A phenylalanine sits in a loop just ahead of a long helix, offering a broad aromatic face to anything that docks nearby. It belongs to our target, an SRPBCC family protein from Qipengyuania, and the starting design is an 88-residue minibinder.

Target: MKRLEFRTELRSDAQTVWNTVITMNGIAEEMRPLVRMTAPEGVNDLRDTFNPDGSPMFTSRFLAFGKVPLGQTRLCFSELSEEHTARRFGFVENSQMTGMRSWRHERVVAANEAGSEVTDRLAFEPLFAPGVAKLAVARFFRHRHSRLKEMFG

Starting binder: DDDDDDDYYGFEAILFYAFIGALLIYLYDDDDYDDYDYYDDDDDSADDDLLEVLADAAYYKRLYEASGGKNPTAFMLYLIALIAAAAA

Folding the sequences together gives this model.
């Protein structure tokens, strides 16, 4: 089991960040230009596709530079939390992902004195090349957090 | 007969790792971005990422040799691991 954690402080308020990063359009901006995730027609806000019983929402494909298929994920949120008074939002994703025996991703967007902070916690078990997989995932999330800084300050 | 929990398109996973590995080398120039990569079984030495990648390389090299050069997937994964080691 591999584990990683990323934290980035942002100048934008937590609600603004959350309302963006919980959408497929926002995720596309966060991952640009490396990867694009597909979605069914008419799907954008993932809160609209969330199943409270934890069942899968839809299958998304990963496309390198929007073109080259890299695999897919059967996207599944086991938790979705919106604490508006505390200004703390998040999800826990447990998805079936290409190349992984297991994939768990927790994201928290919380208000702080500077604006907000995004925390990503990952736990995953690669099917092969676990060292390469861990490095690849780490660099991908580093990119995503760099993009978040560009988008939200 | 519910085996939809793994092993789906292994070659797509190989393509994913190869693509990300090449981009990691291209983006090797880190600025002072203040993120922490944490832990795998509580072993946090600074060289652990390189050692894990080199272990992958050694493993797939042995698989390729054991096949008598007839396992191209093992050879590709060996090469990918060497590229990743250069990026680690």
């Amino acid at each position: 089991m591999k584990r990683l954690e990323f934290r980035t402080e942002l100048r934008s308020d937590a609600q603004t960040v959350w309302n963006t990063v919980i959408t497929m359009n926002g995720i596309a901006e966060e991952m640009r230009p490396l990867v694009r995730m597909t979605a069914p027609e008419g799907v954008n806000d993932l809160r609209d596709t969330f199943n409270p019983d934890g069942s899968p929402m839809f299958t998304s494909r990963f496309l390198a530079f929007g073109k080259v298929p890299l695999g897919q994920t059967r996207l599944c949120f086991s938790e979705l939390s919106e604490e508006h008074t505390a200004r703390r939002f998040g999800f826990v994703e447990n998805s079936q992902m290409t190349g992984m025996r297991s994939w768990r991703h927790e994201r928290v967007v919380a208000a702080n004195e500077a604006g907000s902070e995004v925390t990503d916690r990952l736990a995953f078990e690669p099917l092969f090349a676990p060292g390469v997989a861990k490095l690849a995932v780490a660099r991908f999330f580093r990119h995503r957090h760099s993009r978040l800084k560009e988008m939200f300050g | 007969d519910d085996d939809d929990d793994d092993d789906y398109y292994g070659f797509e996973a190989i393509l994913f790792y190869a693509f990300i590995g090449a981009l990691l080398i291209y983006l090797y120039d880190d600025d002072d971005y203040d993120d922490y990569d944490y832990y795998d079984d509580d072993d946090d030495s600074a060289d652990d990422d390189l050692l894990e990648v080199l272990a992958d390389a050694a493993y797939y090299k042995r698989l390729y040799e054991a096949s008598g050069g007839k396992n191209p997937t093992a050879f590709m994964l060996y090469l990918i691991a060497l590229i990743a080691a250069a990026a680690a």

That phenylalanine is F128. The binder's second helix lies across it and the neighboring hydrophobic surface, while its third helix meets the target around G131 and V132. Every structure and binding outcome here comes from computation, with nothing measured at the bench. Each step mutates the binder in the best design so far and is compared with that design.

## Step 1: E12L/Y36F/A81Q

With E12L/Y36F/A81Q, predicted affinity falls sharply. Beforehand, binder E12 rests against target G71, loop residue Y36 grazes target E5 and F6, and A81 in the fourth helix just reaches target V132. The variant cannot be placed reliably, so its contacts offer no explanation. The starting design stays.

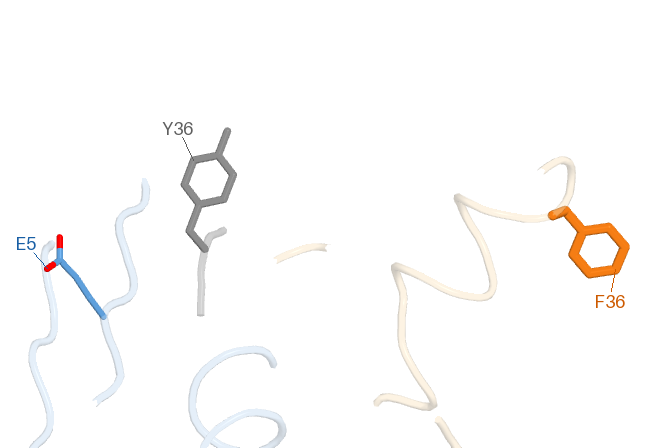
Y36F near target E5, with the variant laid onto the earlier pose; in close-ups the old side chain is gray, the new one orange and the target's residues blue. Each close-up shows one of several predicted models, with close polar atoms joined by dashes; the text follows the consensus of the predictions, so the two can differ.

## Step 2: Y8M/Y17G/E52A

Y8M/Y17G/E52A leaves predicted affinity about level. Glycine gives up binder Y17's hydrogen bond to the target G99 backbone and its packing with F128, V132 and A133. Alanine removes binder E52's salt bridges to target K2 and K134. However, the binder repositions, and its M8 and F16 now meet target F128, which may compensate. Nothing is kept.

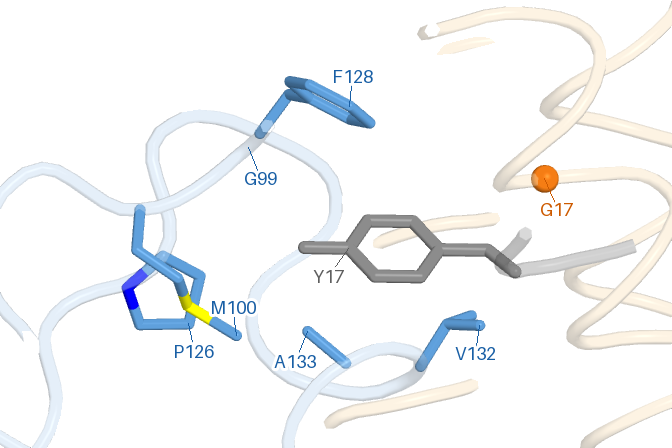
Y17G with target G99, F128, V132 and A133.

## Step 3: D7R/Y8V/D34E

Predicted affinity holds steady with D7R/Y8V/D34E. In the binder's first helix, position 7 stays unengaged and valine loses Y8's faint touch on target Q72. The longer loop glutamate only brushes target R142. The binder shifts somewhat, but these changes are peripheral, and none is adopted.

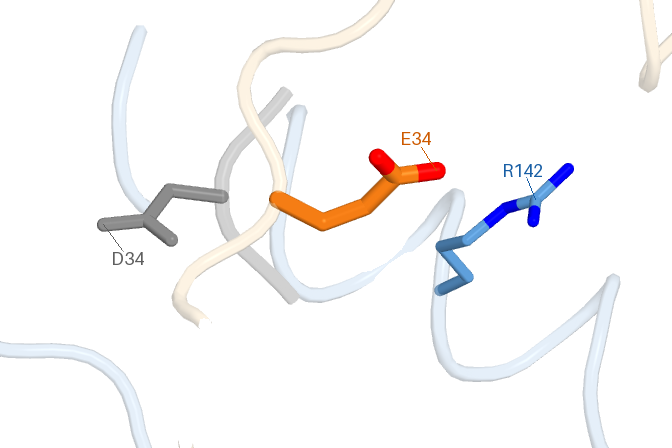
D34E near target R142, with the old binder laid onto the new pose.

## Step 4: A13S/I20F/D56E

A13S/I20F/D56E lowers predicted affinity. All three originals are at the interface: binder A13 against target F128, I20 against A136, and D56 hydrogen bonding to the backbone of G131 and V132. A short aspartate suits the exposed backbone NH groups at the start of a helix. Glutamate might overshoot them, or phenylalanine might crowd A136, but with no trustworthy pose these are guesses. The mutations are dropped.

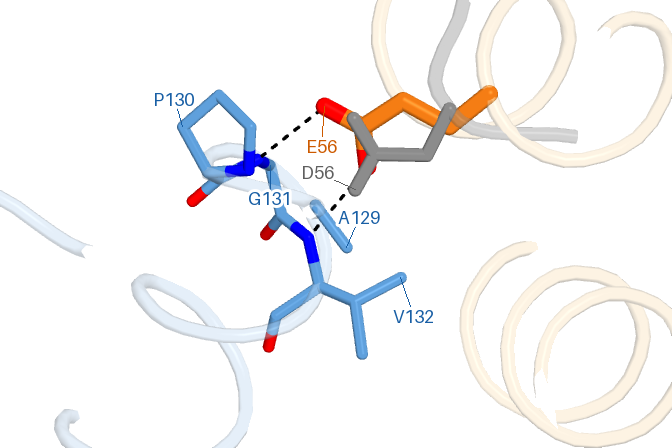
D56E with target A129, P130, G131 and V132.

## Step 5: D7Y/Y8F

The pair D7Y/Y8F makes no real difference to predicted affinity. In a shifted pose, binder Y7 reaches target Q96, where aspartate had no partner, and F8 trades a glancing contact with Q72 for L127 and F128. Meanwhile binder A13 loses target F128 and Y17 loses V132. Gains and losses may cancel, and the starting design remains.

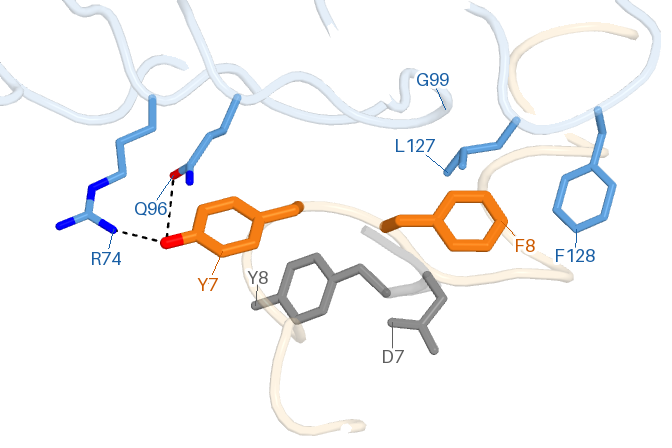
D7Y/Y8F with target Q96, L127 and F128, the old binder laid onto the new pose.

## Step 6: D4Y/Y17R/Y33L

Predicted affinity falls with D4Y/Y17R/Y33L, which is discarded. Binder D4 has no lasting contact and Y33 only skims target R142, so suspicion rests on Y17. Losing its ring was tolerated in step 2, but arginine also brings a charge to the nonpolar patch at target F128 and V132. That reading is tentative, since the variant has no dependable pose.

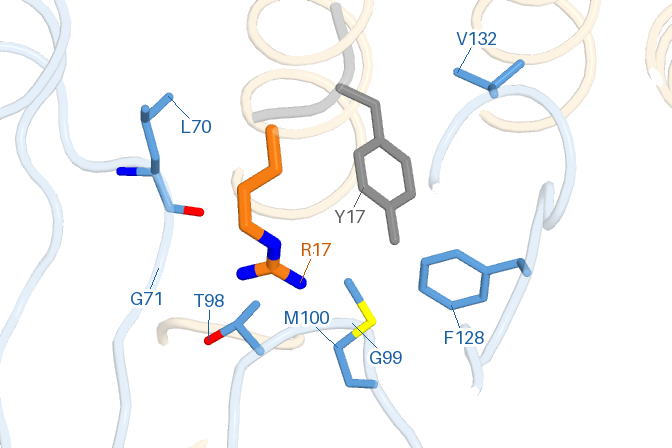
Y17R near target G99, F128 and V132, with the variant laid onto the earlier pose.

## Step 7: Y28R/D41E/T73R

With Y28R/D41E/T73R, predicted affinity rises, and this becomes the best design so far. Binder D41 hardly reaches target M1, whereas the longer glutamate lies along target R3 and forms a salt bridge with it. The arginines, at previously unengaged positions, only graze target R139 and F128. The binder also resettles, bringing its L77 onto target F128. The salt bridge is a plausible contributor, but no mutation is isolated.

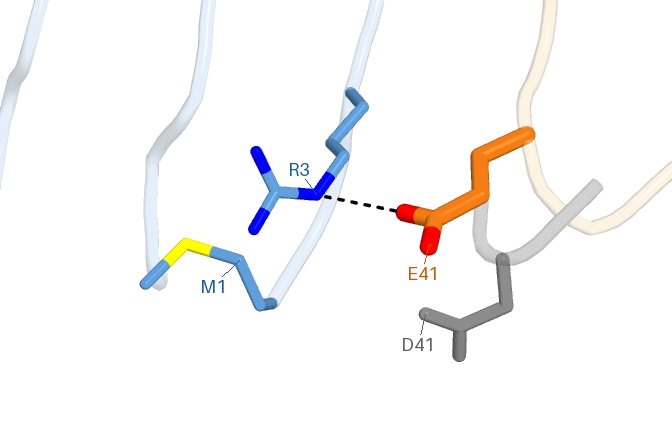
D41E with target M1 and R3, the old binder laid onto the new pose.

## Step 8: D7Y/Y8F/I20L

D7Y/Y8F/I20L raises predicted affinity sharply, and all three carry forward. Neither new aromatic holds a steady contact, and position 8 loses target T98. Binder L20 meets target A136 just as isoleucine did. The gains are nearby: binder F16 leaves target L70 for F62 and T98, and Y17 hydrogen bonds to the G99 backbone.

Leucine branches farther from the backbone than isoleucine and favors helices, so it may seat the second helix better. D7Y/Y8F alone was neutral in step 5, which points to I20L, though the background differed.

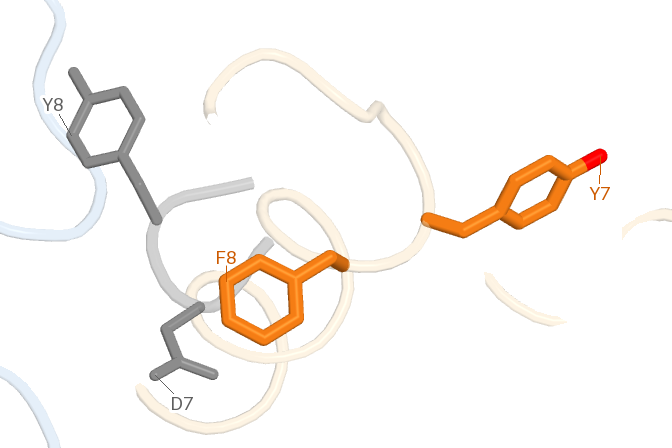
Y8F and D7Y, with the old binder laid onto the new pose and no target residue close enough to draw.

## Step 9: L20I/E41D/D43N

Predicted affinity drops steeply with L20I/E41D/D43N, so the step 8 design stands. Isoleucine still touches target A136, but binder F16 loses target F62, and Y17 loses G99 and a hydrogen bond to the L127 backbone. D41 stays against target R3, while neutral N43 gives up the salt bridge to K134. The loosening around F16 and Y17 fits a preference for leucine at 20, although the loop mutations may contribute.

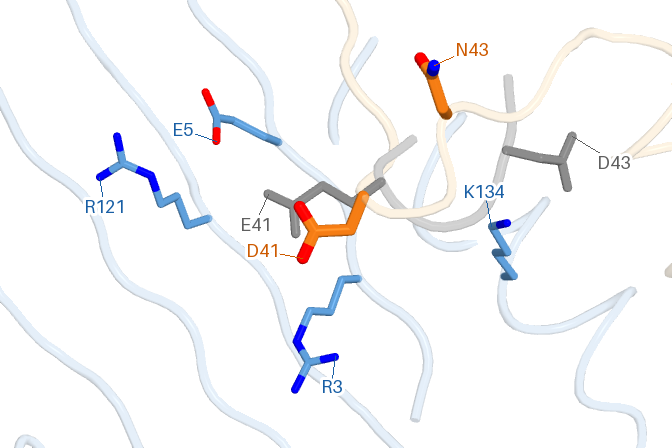
E41D and D43N with target R3, E5, R121 and K134.

## Step 10: L24P/Y38F

L24P/Y38F brings a large fall in predicted affinity and is not kept. Binder L24 lies against target L135, A136 and R139, with a backbone hydrogen bond to R139, and proline keeps none of this. On the binder's strand, F38 retains target F6 but swaps L4 and A138 for R142. The binder moves, and its F16 loses target F62 and T98. Proline lacks the backbone NH a helix needs, making it the likelier cause.

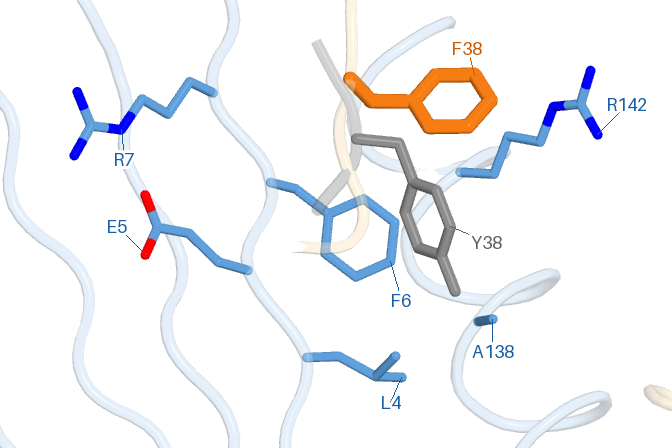
Y38F with target L4, F6, A138 and R142.

## Step 11: L24I/L77Y

Predicted affinity rises with L24I/L77Y, giving a new best design so far. Binder I24 preserves the contacts with target L135 and A136 and the backbone hydrogen bond to R139, and adds V132. Y77 sits against target F128, as leucine did. Elsewhere, binder L20 gains target A133 and L15 gains L70, though D49's salt bridge to K134 goes. Isoleucine's shape may fit this face of the target helix more closely, but the two mutations arrive together.

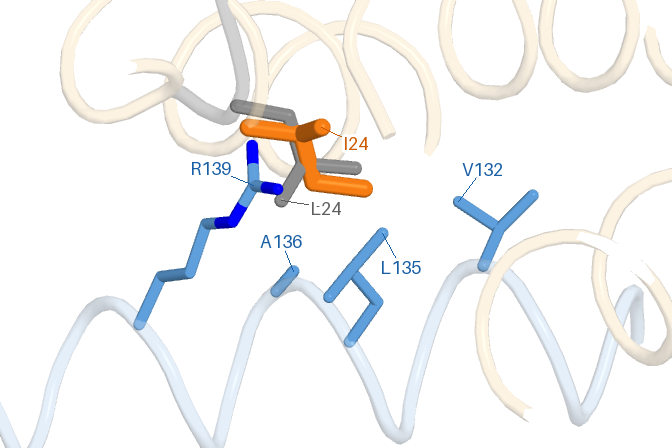
L24I with target V132, L135, A136 and R139.

## Step 12: D30Y/D32Y/A81S

D30Y/D32Y/A81S leaves predicted affinity essentially unchanged. Neither binder loop aspartate engages the target; Y30 now touches and hydrogen bonds to target S146, while Y32 finds no partner. Binder S81 stays marginal beside target V132 and A129, and D43 loses its salt bridge to K134. The step 11 design stays.

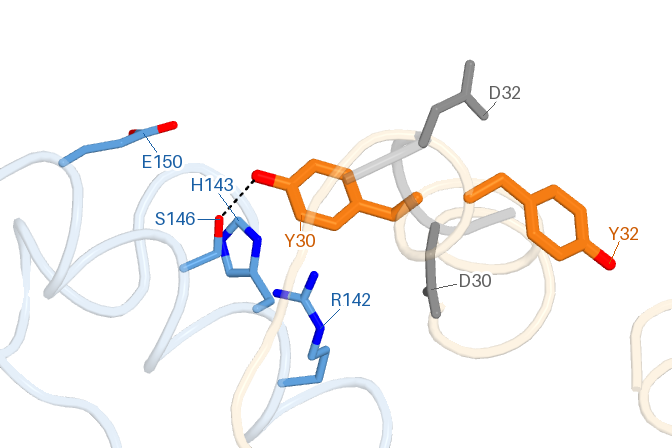
D30Y and D32Y near target R142, H143 and S146.

## Step 13: D30Y/D32Y/A46P

Predicted affinity is flat with D30Y/D32Y/A46P. Here binder Y30 spreads over target R142, H143 and S146, and Y32 brushes R142. Position 46, in the third helix, is off the interface as either alanine or proline. Binder D37 loses its backbone hydrogen bond with target R7, perhaps offsetting the added packing. Nothing carries forward.

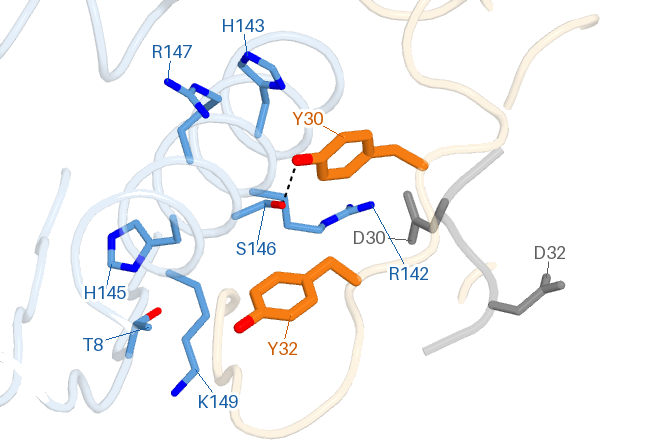
D30Y and D32Y with target R142, H143, S146 and R147.

## Step 14: I25V/D30Y/D32Y

For I25V/D30Y/D32Y, predicted affinity stays about the same, and the variant is set aside. Binder Y30 covers the same patch and hydrogen bonds to target H143, while positions 25 and 32 remain unengaged and A84 slips off target V132. Contacts on this polar rim seem to be worth little, possibly because water serves it just as well.

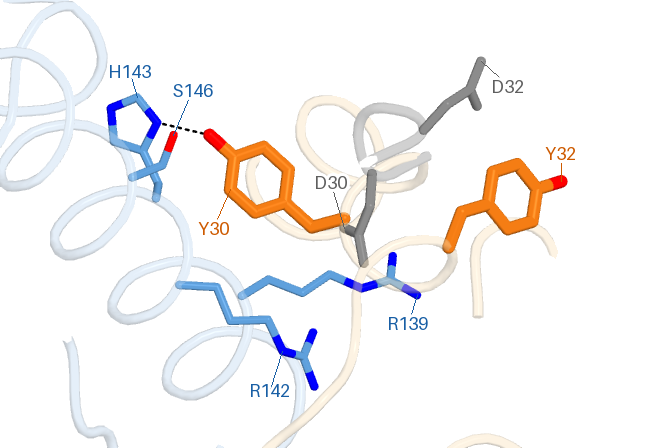
D30Y and D32Y with target R139, R142, H143 and S146.

## Step 15: Y7F/E41D/Y60N

Y7F/E41D/Y60N hardly moves predicted affinity and is not adopted. Binder Y7, by now touching target Q72 and T98, loses both as phenylalanine. Asparagine gives up binder Y60's packing and hydrogen bond with target A129. D41 forms a salt bridge with target R3 in place of E41's with R121. Either acid seems workable here, and binder D43 loses target K134 without evident cost, strengthening the case that L20I drove the fall in step 9.

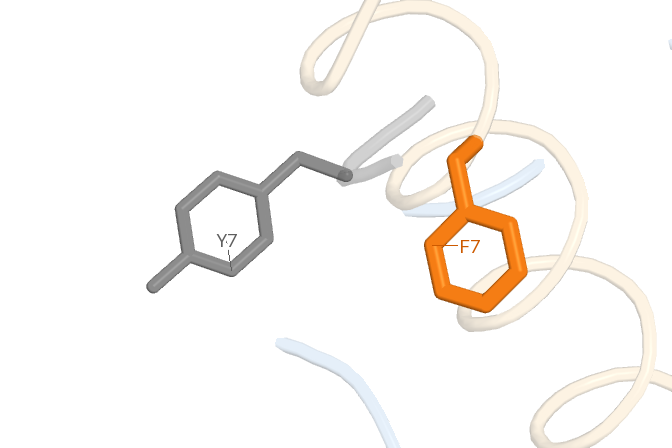
Y7F, with the old binder laid onto the new pose and no target residue close enough to draw.

## Step 16: Y7R/Y9R/D30S

No clear change in predicted affinity follows Y7R/Y9R/D30S. Binder R7 lets go of target Q72 and T98, and R9 exchanges tyrosine's packing with L127 for a light touch on Q72. Binder S30 skims target R139, which gains a salt bridge from D31. The first helix looks tolerant at these positions, and the best design so far is unchanged.

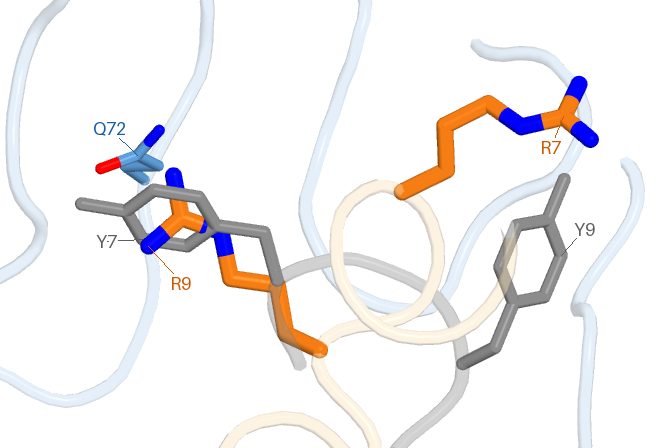
Y7R and Y9R near target Q72, with the old binder laid onto the new pose.

## Step 17: D30Y/Y77L

With D30Y/Y77L, predicted affinity stays level, so neither is kept. Binder Y30 again lies over target R142, H143 and S146, and L77 meets target F128 as tyrosine does. Since D30Y has appeared only in neutral variants, the ring at 77 looks dispensable, suggesting that L24I supplied most of the gain in step 11.

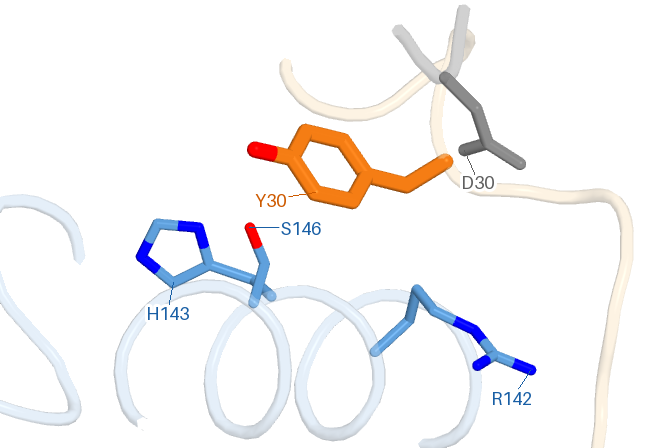
D30Y with target R142, H143 and S146.

## Step 18: P72E/A88V

P72E/A88V has no appreciable effect on predicted affinity and is left out. Binder position 72, in the fourth helix, stays clear of the target. The terminal residue hydrogen bonds to target R139 through its backbone, which valine can do as well as alanine.

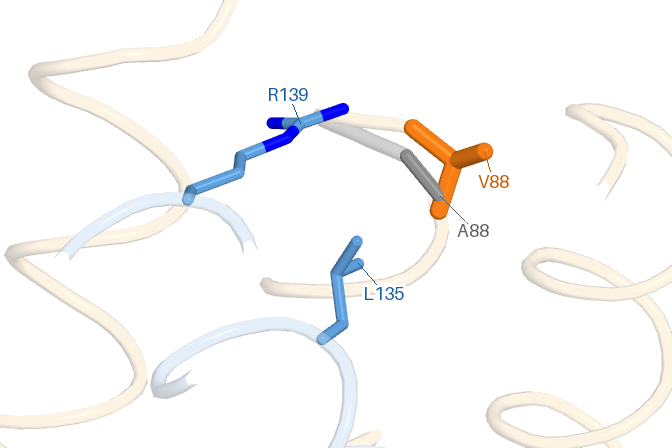
A88V with target L135 and R139.

## The final design

The best design overall comes from step 11 and carries D7Y/Y8F/I20L/L24I/Y28R/D41E/T73R/L77Y. Its predicted affinity is far above the start's, and its interface is modelled with confidence.

Final binder: DDDDDDYFYGFEAILFYAFLGALIIYLRDDDDYDDYDYYDEDDDSADDDLLEVLADAAYYKRLYEASGGKNPRAFMYYLIALIAAAAA

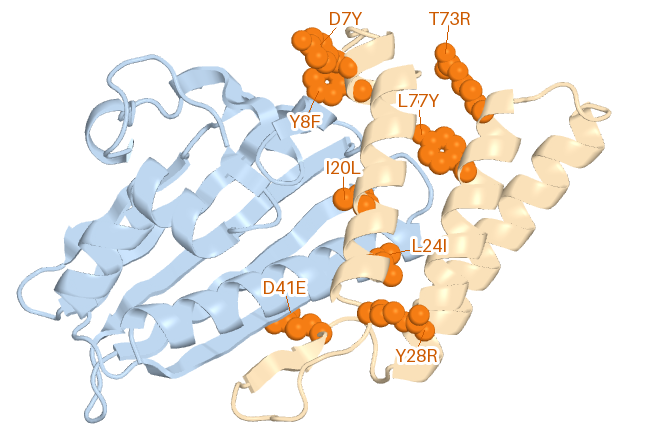
The whole final complex, with the target pale blue, the binder pale orange and side chains that differ from the start as orange spheres.

## What this target wants

The predictions favor an unbroken hydrophobic helix across the site. Binder F16 meets target F62 and T98, F19 covers V35, A64, F65 and L70, and Y17 lies on F128 while hydrogen bonding to the target backbone. Aliphatic shape appears to matter most, with leucine preferred at binder position 20 against target A133 and A136, and isoleucine at 24 against V132, L135 and A136. Both preferences are inferred from combined mutations.

Around that core, the favored design keeps a short aspartate at 56 for the target G131 and V132 backbone, and leucine or tyrosine at 77 for F128. Binder residues 37 to 39 pair with the target strand at E5 and R7, followed by either acid at 41 near target R3.

The predictions argue against proline at binder position 24 and, less firmly, arginine at 17 or phenylalanine at 20. They offer little reward for extra aromatics in the loop at 30 and 32, so the fit of the central helix deserves attention first.